Engineer: The target is receptor-interacting serine/threonine-protein kinase 1 from Holothuria leucospilota, possibly one domain of it: MEIVKDKDLLDLSKRIAAEWEFVARYLTIEEAQINIFKKDYDHTRERIYQMLLFWKKEKGNGATYRVLTQALRQSERNDLADDLSLRQGNMGIIL

The starting nanobody, numbered sequentially rather than by an antibody scheme: QVKLEESGGGLVQAGGSLRLSCAASGSISSIYIMGWFRQAPGKEREFVADIGWIVGTTYYADSVKGRFTIYRDNYKNTVYLQMNSLKPEDTAVYYCNALLKRNYDEYWGQGTQVTVSS

Computed backbone of the complex, before any changes:
């Protein structure tokens, strides 16, 4: 399974909204770490991007599109999950 | 550790239906995602469908969308794949797959053969 690219995490961070905490929980990030993100980052987009980067670094080879898309679906963001699935191997569709 | 046992494969005519089962045992409270992959002779193993274990959200490969349905039975710790409108190109060994929460450790069943005759 393909590991998510940093570019895709950056683009995703601009589109996740209030549900970012649910996304973090479905990615199995612990509550203590979620609270650290809230404290350390004032700007929501930067906070979300740093959360996604933390997840990728912590999970290594397990930080795949399959895992991330499922977390997005469980957070009721099928739209983001579908878009992310199209980016897998395709470097994103500009159209 | 998680153990996965598939069943329900067999021979079926095109247009027919089969239901595959995958029973999970062991450290089942750790499961994050379960799903199905398949491998036809001479081809790479390909994704078919998965289901998130926390909320039960599903996702399907384009080639099976609308024909296959993945669902779970929490009491039996079993995931099912209902395969309708089967085609000869669905012929493959179907593998159950599980990812665990903590480190996304991956487990596979031994596979079950599905053969669709024209």
């Amino acid at each position: 399974m393909e590991i998510v690219k940093d570019k895709d995490l950056l683009d995703l961070s601009k589109r996740i909204a209030a549900e970012w905490e649910f996304v973090a929980r479905y990615l199995t990030i612990e509550e203590a770490q979620i609270n650290i993100f809230k404290k350390d980052y004032d700007h929501t987009r930067e906070r979300i991007y740093q959360m996604l980067l933390f997840w990728k670094k912590e999970k290594g080879n397990g930080a795949t599109y399959r895992v991330l898309t499922q977390a997005l679906r469980q957070s009721e963001r099928n739209d983001l999950a579908d878009d992310l699935s199209l980016r897998q191997g395709n470097m994103g569709i500009i159209l | 550790q998680v153990k996965l046992e598939e069943s329900g494969g067999g021979l079926v005519q095109a247009g027919g239906s089969l239901r595959l089962s995958c029973a999970a045992s062991g450290s089942i409270s750790s499961i994050y995602i379960m799903g199905w992959f398949r491998q036809a002779p001479g081809k790479e193993r390909e994704f078919v469908a998965d289901i998130g274990w926390i909320v039960g959200t599903t996702y399907y490969a384009d080639s099976v969308k609308g024909r296959f349905t993945i669902y779970r039975d929490n009491y039996k710790n079993t995931v099912y794949l209902q395969m309708n409108s089967l085609k000869p190109e669905d012929t493959a060994v179907y593998y159950c797959n599980a990812l665990l929460k903590r480190n996304y450790d991956e487990y596979w069943g031994q596979g079950t053969q599905v053969t669709v005759s024209s």

Analyst: All structures and binding outcomes here are computed predictions, not measurements.

Engineer: Round 1 changes the binder's Y to F at position 32, M to Q at position 34, T to P at position 57 and R to A at position 102. Y32 touches target Y26 and V67, M34 grazes R66, T57 meets Q70, R73 and Q74, and R102's backbone hydrogen-bonds to K59. What happens?

Analyst: Predicted affinity is about unchanged, so the starting design remains the baseline. F32 rests against target Y26 and A71, without tyrosine's hydrogen bond to Y26. P57 and A102 keep their backbone bonds to target Q70 and K59, which may explain the tolerance.

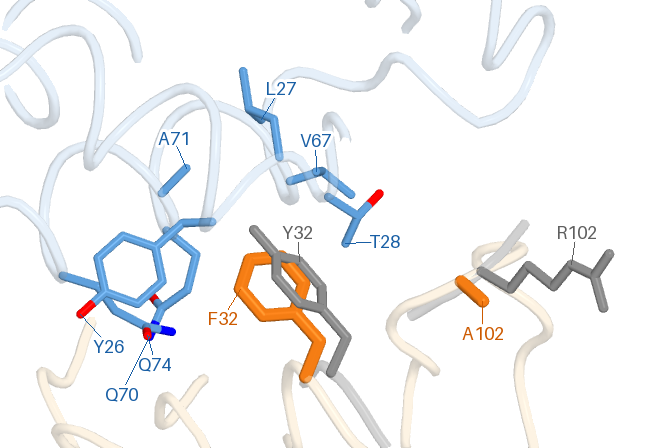
Y to F at position 32 and R to A at position 102, with old side chains gray, new ones orange, and target residues including Y26 and A71 blue. Each close-up shows one of several predicted models, with close polar atoms joined by dashes; the text goes by what most predictions agree on, which may be fewer bonds.

Engineer: Round 2 tries I to H at position 51 and L to Y at position 99. I51 brushes target Q70, and L99 lies against target R66.

Analyst: The calculation strongly disfavors the pair and cannot place the binder reliably. Tyrosine may be too bulky beside R66, or histidine may disturb the binder's CDR2 loop.

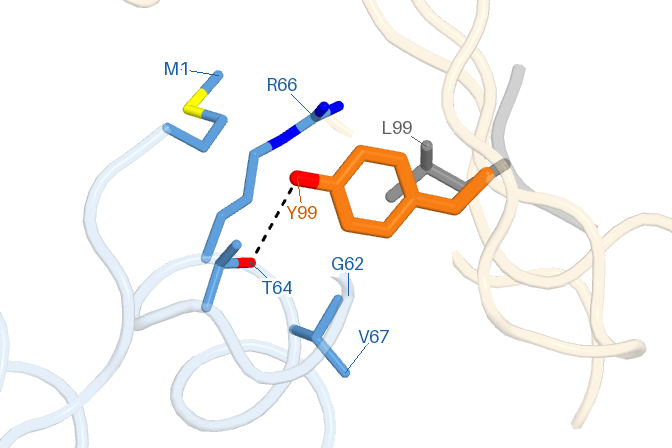
L to Y at position 99, near target R66 and V67.

Engineer: Round 3 makes Y to E at position 32, G to R at position 52, R to K at position 102 and Y to R at position 104. G52 skims target Q70 and Q74. Y104 sits among target W55, K59, G62 and V67, hydrogen-bonding to W55 and the L27 backbone.

Analyst: Predicted affinity is far lower, with no dependable binding geometry. Exchanging both aromatic rings for charged groups plausibly spoils the nonpolar contact around target V67.

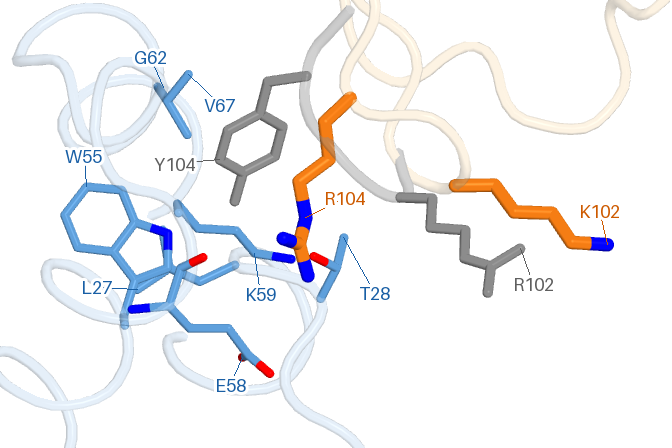
Y to R at position 104 and R to K at position 102, overlaid on the earlier pose near target W55 and K59.

Engineer: Round 4 pairs Y to K at position 32, beside target Y26 and V67, with G to S at position 52, near target Q70.

Analyst: It underperforms badly in silico, and its placement is uncertain. Lysine lacks the ring's flat surface, and serine may crowd a spot where glycine fits.

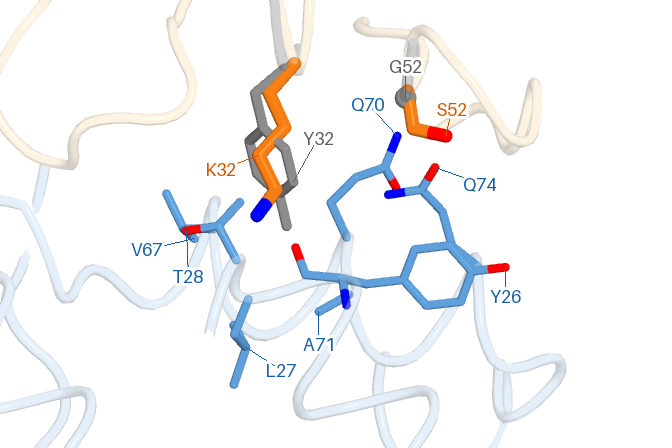
Y to K at position 32 and G to S at position 52, overlaid on the earlier pose near target Y26 and Q70.

Engineer: Round 5 combines Y to F at position 32, T to V at position 57 and E to A at position 106. Y32 hydrogen-bonds to target Y26's backbone and T57 to Q70, while E106 forms a salt bridge with R66.

Analyst: This is favored by the calculation and becomes the baseline. F32 contacts target T28 and V67, V57 retains the backbone bond to Q70, and A106 gives up the salt bridge. Binder I33 also gains target V67, and Y104 gains T28. Better packing may outweigh the lost polar contacts, though no single replacement can be credited.

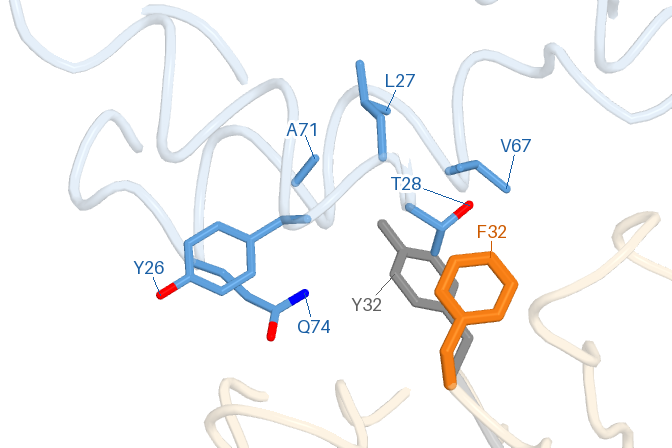
Y to F at position 32, near target Y26, T28 and V67.

Engineer: Round 6 applies D to I at position 50 and Y to L at position 104. D50 pairs with target R66 and hydrogen-bonds to Q70; Y104 occupies the patch around target W55.

Analyst: These are expected to reduce affinity sharply. No trustworthy complex emerges, but isoleucine cannot make aspartate's polar bonds, and leucine probably covers less of that patch.

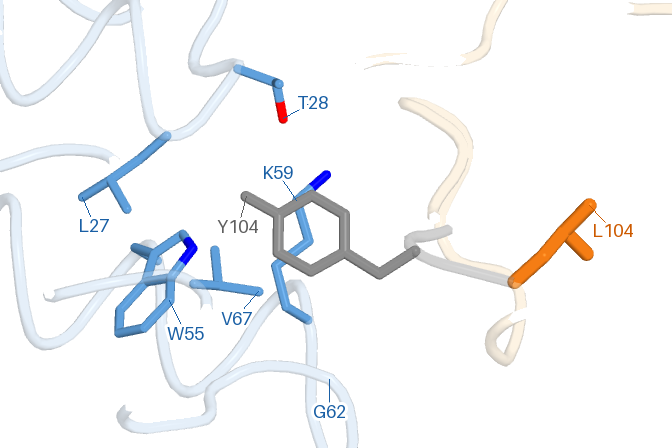
Y to L at position 104, superimposed on the earlier pose beside target T28 and W55.

Engineer: What about round 7, V to T at position 57 and Y to Q at position 104? V57 rests on target R73 and Q74, and Y104 on W55 and its neighbors.

Analyst: Predicted affinity is much lower, and the pose is unresolved. The starting design accommodates T57, so losing the ring at 104 is the likelier cause.

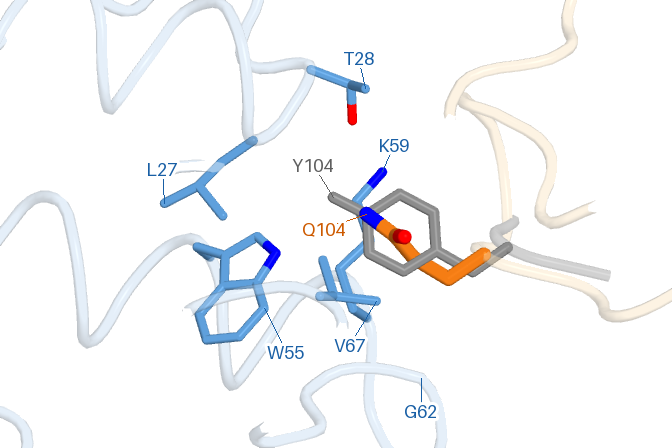
Y to Q at position 104, near target W55 and K59.

Engineer: Round 8 brings N to D at position 97 and L to P at position 99. N97 hydrogen-bonds to target R66, and L99 leans against it.

Analyst: The pair is heavily disfavored by the calculation, leaving no reliable contacts to read. Aspartate might seem a natural partner for arginine, but proline could distort the binder's CDR3 loop, or the new charge could be poorly placed.

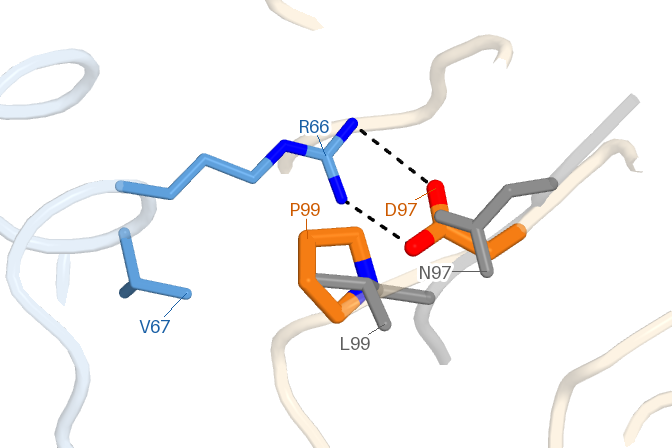
L to P at position 99 and N to D at position 97, beside target R66 and V67.

Engineer: Round 9 has I to F at position 33, I to H at position 54 and D to E at position 105. I33 touches target V67 and Q70, I54 touches Y26, and D105 has no lasting contact.

Analyst: It underperforms by a wide margin in silico, without a settled pose. Losing isoleucine's nonpolar contact with target Y26 is one possible cause, but the effects cannot be separated.

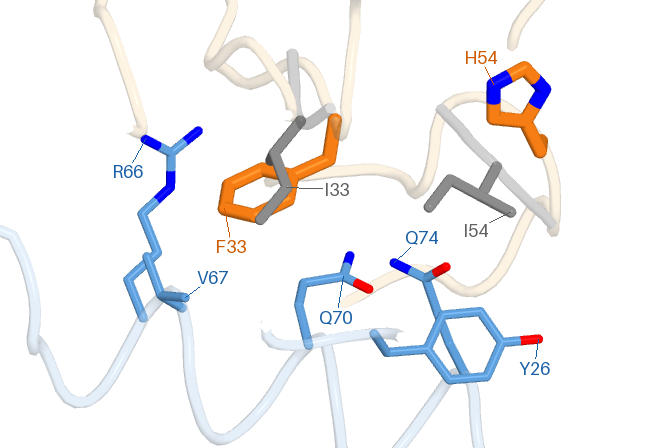
I to F at position 33 and I to H at position 54, near target Y26, V67 and Q70.

Engineer: Round 10 uses I to S at positions 33 and 54, G to S at position 52 and V to I at position 57. The old residues span target Y26, V67, Q70, R73 and Q74.

Analyst: Predicted affinity falls steeply, and the binder's position is unclear. Small polar serines probably remove nonpolar surface that the isoleucines supply.

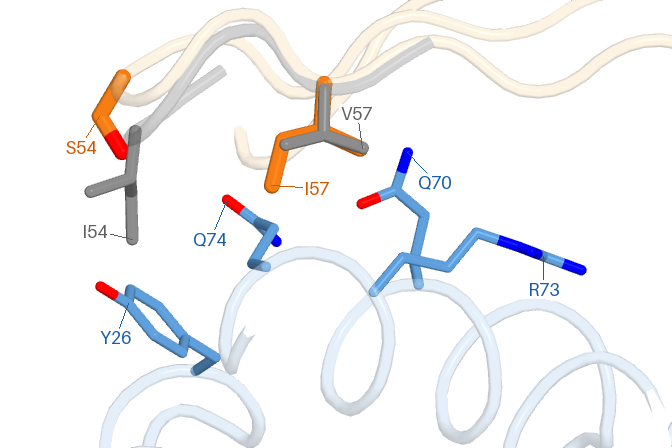
V to I at position 57 and I to S at position 54, overlaid on the earlier pose near target Y26 and R73.

Engineer: Round 11 makes I to P at position 51, Y to S at position 59, L to V at position 99 and Y to W at position 104. In order, the old residues border target Q70, R73, R66 and the W55 patch.

Analyst: The calculation strongly disfavors it and offers no credible arrangement. Tryptophan may be oversized, although proline's backbone restriction or the ring lost beside target R73 could matter as much.

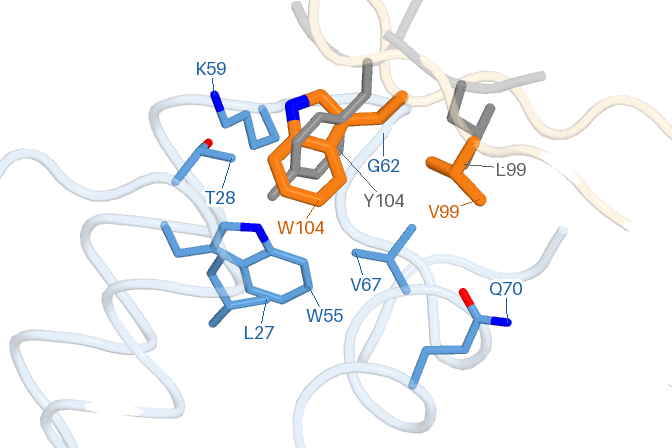
Y to W at position 104 and L to V at position 99, near target W55 and V67.

Engineer: Round 12 tries F to Y at position 32, I to S at position 54, V to T at position 57 and N to R at position 103. F32 meets target T28 and V67, I54 meets Y26, and V57 meets R73 and Q74. N103 has no stable partner.

Analyst: The set is expected to reduce affinity greatly, and its geometry is uncertain. Y32 and T57 merely restore starting residues, so a plausible suspect is serine replacing the nonpolar contact with target Y26.

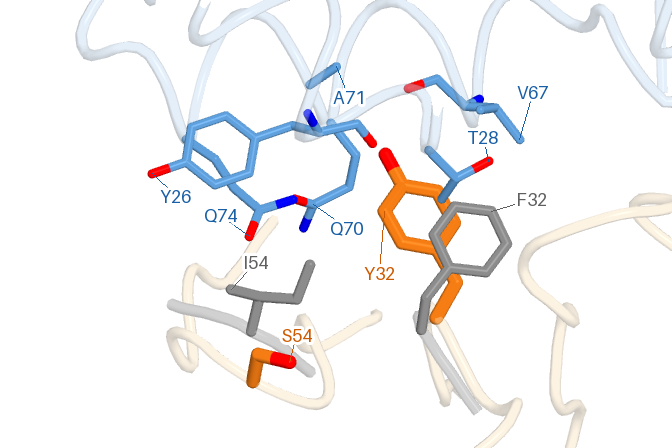
F to Y at position 32 and I to S at position 54, superimposed on the earlier pose near target Y26 and V67.

Engineer: Round 13 takes F to L at position 32, I to Q at position 51, Y to Q at position 59 and Y to V at position 104. The old rings cover target T28, V67, R73 and the W55 patch, while I51 grazes Q70.

Analyst: It underperforms severely in silico, with no convincing placement. Removing several rings together likely leaves too little surface against the target.

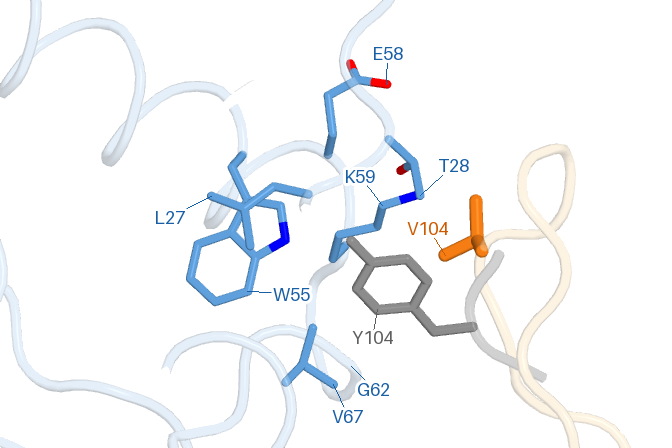
Y to V at position 104, near target W55, K59 and V67.

Engineer: Round 14 changes L to I at position 99, R to P at position 102, N to R at position 103 and Y to F at position 104. L99 touches target R66, R102's backbone bonds to K59, and N103 lacks a steady contact. Y104 hydrogen-bonds to target L27, T28 and W55.

Analyst: Predicted affinity is higher, and these replacements join the baseline. F104 loses those hydrogen bonds but nestles among target L27, T28, W55, K59, G62 and V67. P102 keeps the backbone bond to target K59 and adds another to T28. I99 shifts to target M1, and R103 only skims the surface. Proline may steady the loop while the ring supplies the packing, but their contributions are not isolated.

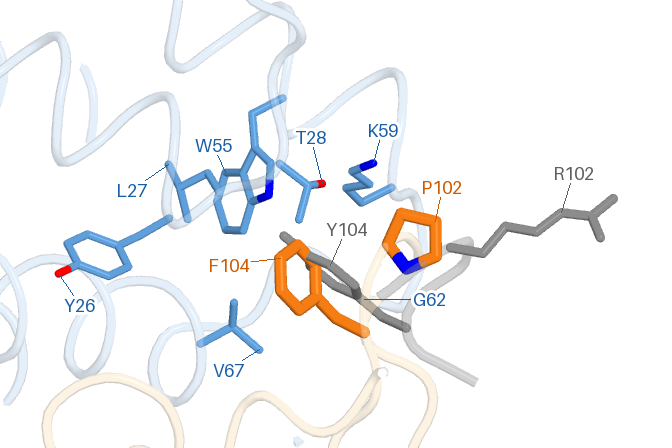
Y to F at position 104 and R to P at position 102, near target T28, W55 and K59.

Engineer: Round 15 pairs I to N at position 54 with F to Y at position 104. I54 touches target Y26 and bonds through its backbone to Q74; F104 fills the W55 patch.

Analyst: The calculation disfavors this strongly. Y104 regains hydrogen bonds to target L27 and T28, but N54 holds no steady contact, and binder F32 also loses target Y26. Since earlier baselines accommodate Y104, loosening around Y26 seems the better explanation.

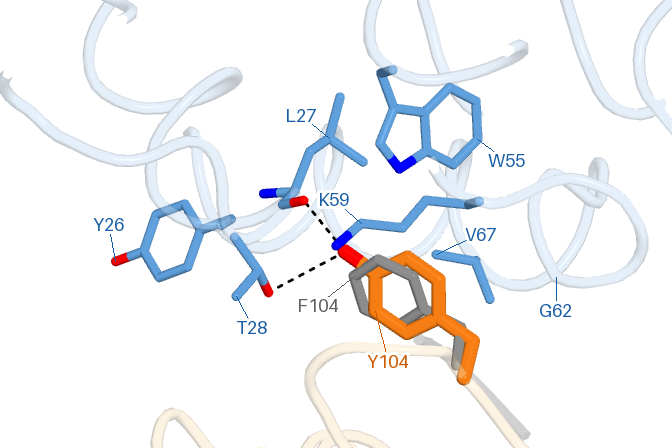
F to Y at position 104, near target L27, T28 and W55.

Engineer: Round 16 pairs I to F at position 33 with G to A at position 35. I33 lies against target R66 and Q70, and G35 just reaches R66.

Analyst: This outperforms the baseline in silico and replaces it. F33 spans target R66, V67 and Q70, while A35 remains marginal. Binder F32 gains a backbone bond to target Q74 and I99 gains R66, although D50's salt bridge and some CDR2 contacts disappear. Broader coverage of the target helix may compensate. F33 also appears in round 9, so its companions or the surrounding sequence apparently matter.

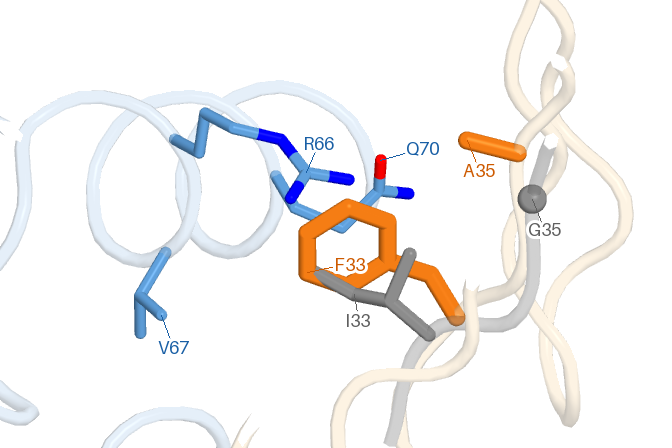
I to F at position 33 and G to A at position 35, beside target R66, V67 and Q70.

Engineer: How does round 17 fare, with G to A at position 52 and F to Y at position 104? G52 brushes target Q70 and Q74, and F104 sits against W55.

Analyst: Predicted affinity is far lower, with no well-defined complex. Even a methyl group may crowd position 52, though the added hydroxyl at 104 could contribute.

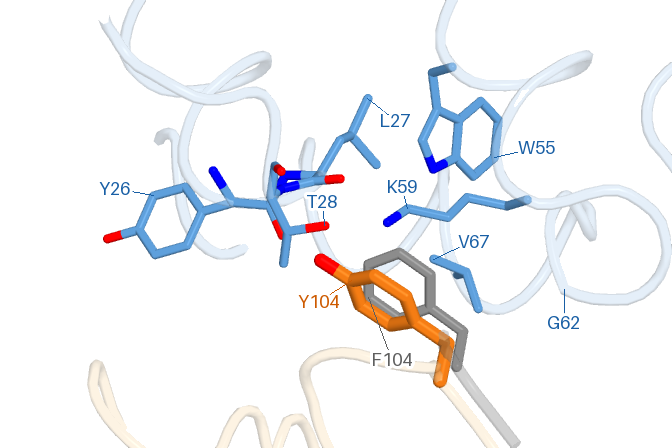
F to Y at position 104, overlaid on the earlier pose near target L27 and W55.

Engineer: Round 18 makes F to L at position 33, P to R at position 102, R to G at position 103 and A to E at position 106. F33 covers target R66, V67 and Q70, and P102 bonds to T28 and K59. R103 lightly touches the area around target K59, and A106 brushes M1.

Analyst: It underperforms in silico, so the baseline stands. E106 restores its salt bridge to target R66, but L33 keeps only Q70, R102 has no steady contact, and F32 loses Y26 and Q74. The charge pair apparently cannot repay the lost packing and backbone bonds.

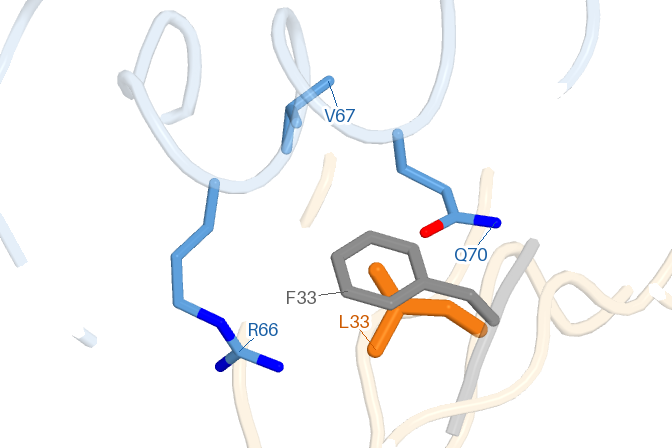
F to L at position 33, beside target R66, V67 and Q70.

Engineer: Round 19 tries F to Y at position 32, I to S at position 51, V to Y at position 57 and F to H at position 104. F32 lies between target Y26 and A71, I51 grazes Q70, V57 touches R73, and F104 occupies the W55 patch.

Analyst: These are expected to reduce affinity substantially, and no reliable pose explains why. Histidine may be too small and polar for that patch, or tyrosine too large at 57.

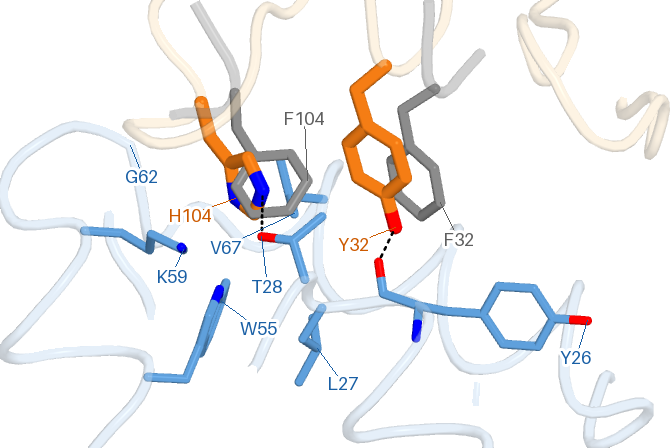
F to H at position 104 and F to Y at position 32, near target Y26, W55 and V67.

Engineer: Which design comes out best overall?

Analyst: The round 16 design, which also carries the replacements from rounds 5 and 14, has far higher predicted affinity than the start: QVKLEESGGGLVQAGGSLRLSCAASGSISSIFFMAWFRQAPGKEREFVADIGWIVGVTYYADSVKGRFTIYRDNYKNTVYLQMNSLKPEDTAVYYCNAILKPRFDAYWGQGTQVTVSS

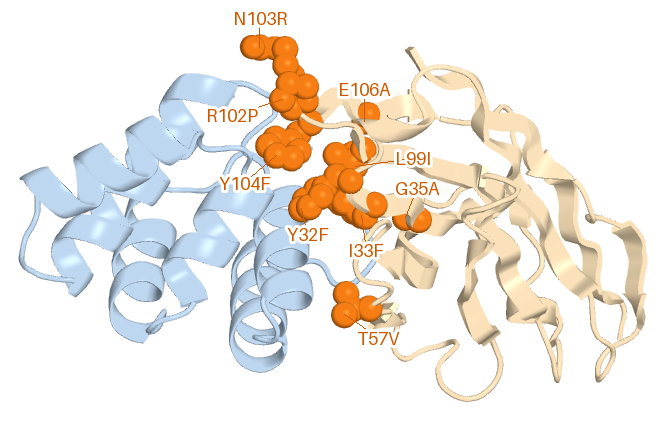
The whole final complex, with the target pale blue, the binder pale orange and side chains that differ from the start as orange spheres.

Engineer: What does this target want from a binder?

Analyst: The predictions favor phenylalanine at binder position 104, in the patch around target W55, and at 32 and 33, covering target Y26 and the helix from R66 to Q74. They favor a CDR3 loop with P102 making backbone bonds to target T28 and K59, and K101 resting on T28. Target R66 takes a hydrogen bond from binder N97 and nonpolar contact from F33, F37 and I99. Binder V55, V57 and Y59 supply aliphatic and aromatic surface against target R73 and Q74.

The calculation disfavors combinations that put charged or aliphatic residues at 32 or 104, add a side chain at G52, replace I51, or make position 54 polar. Salt bridges to target R66 appear dispensable when packing improves. Because every round changes several residues, each preference for a single position remains an inference.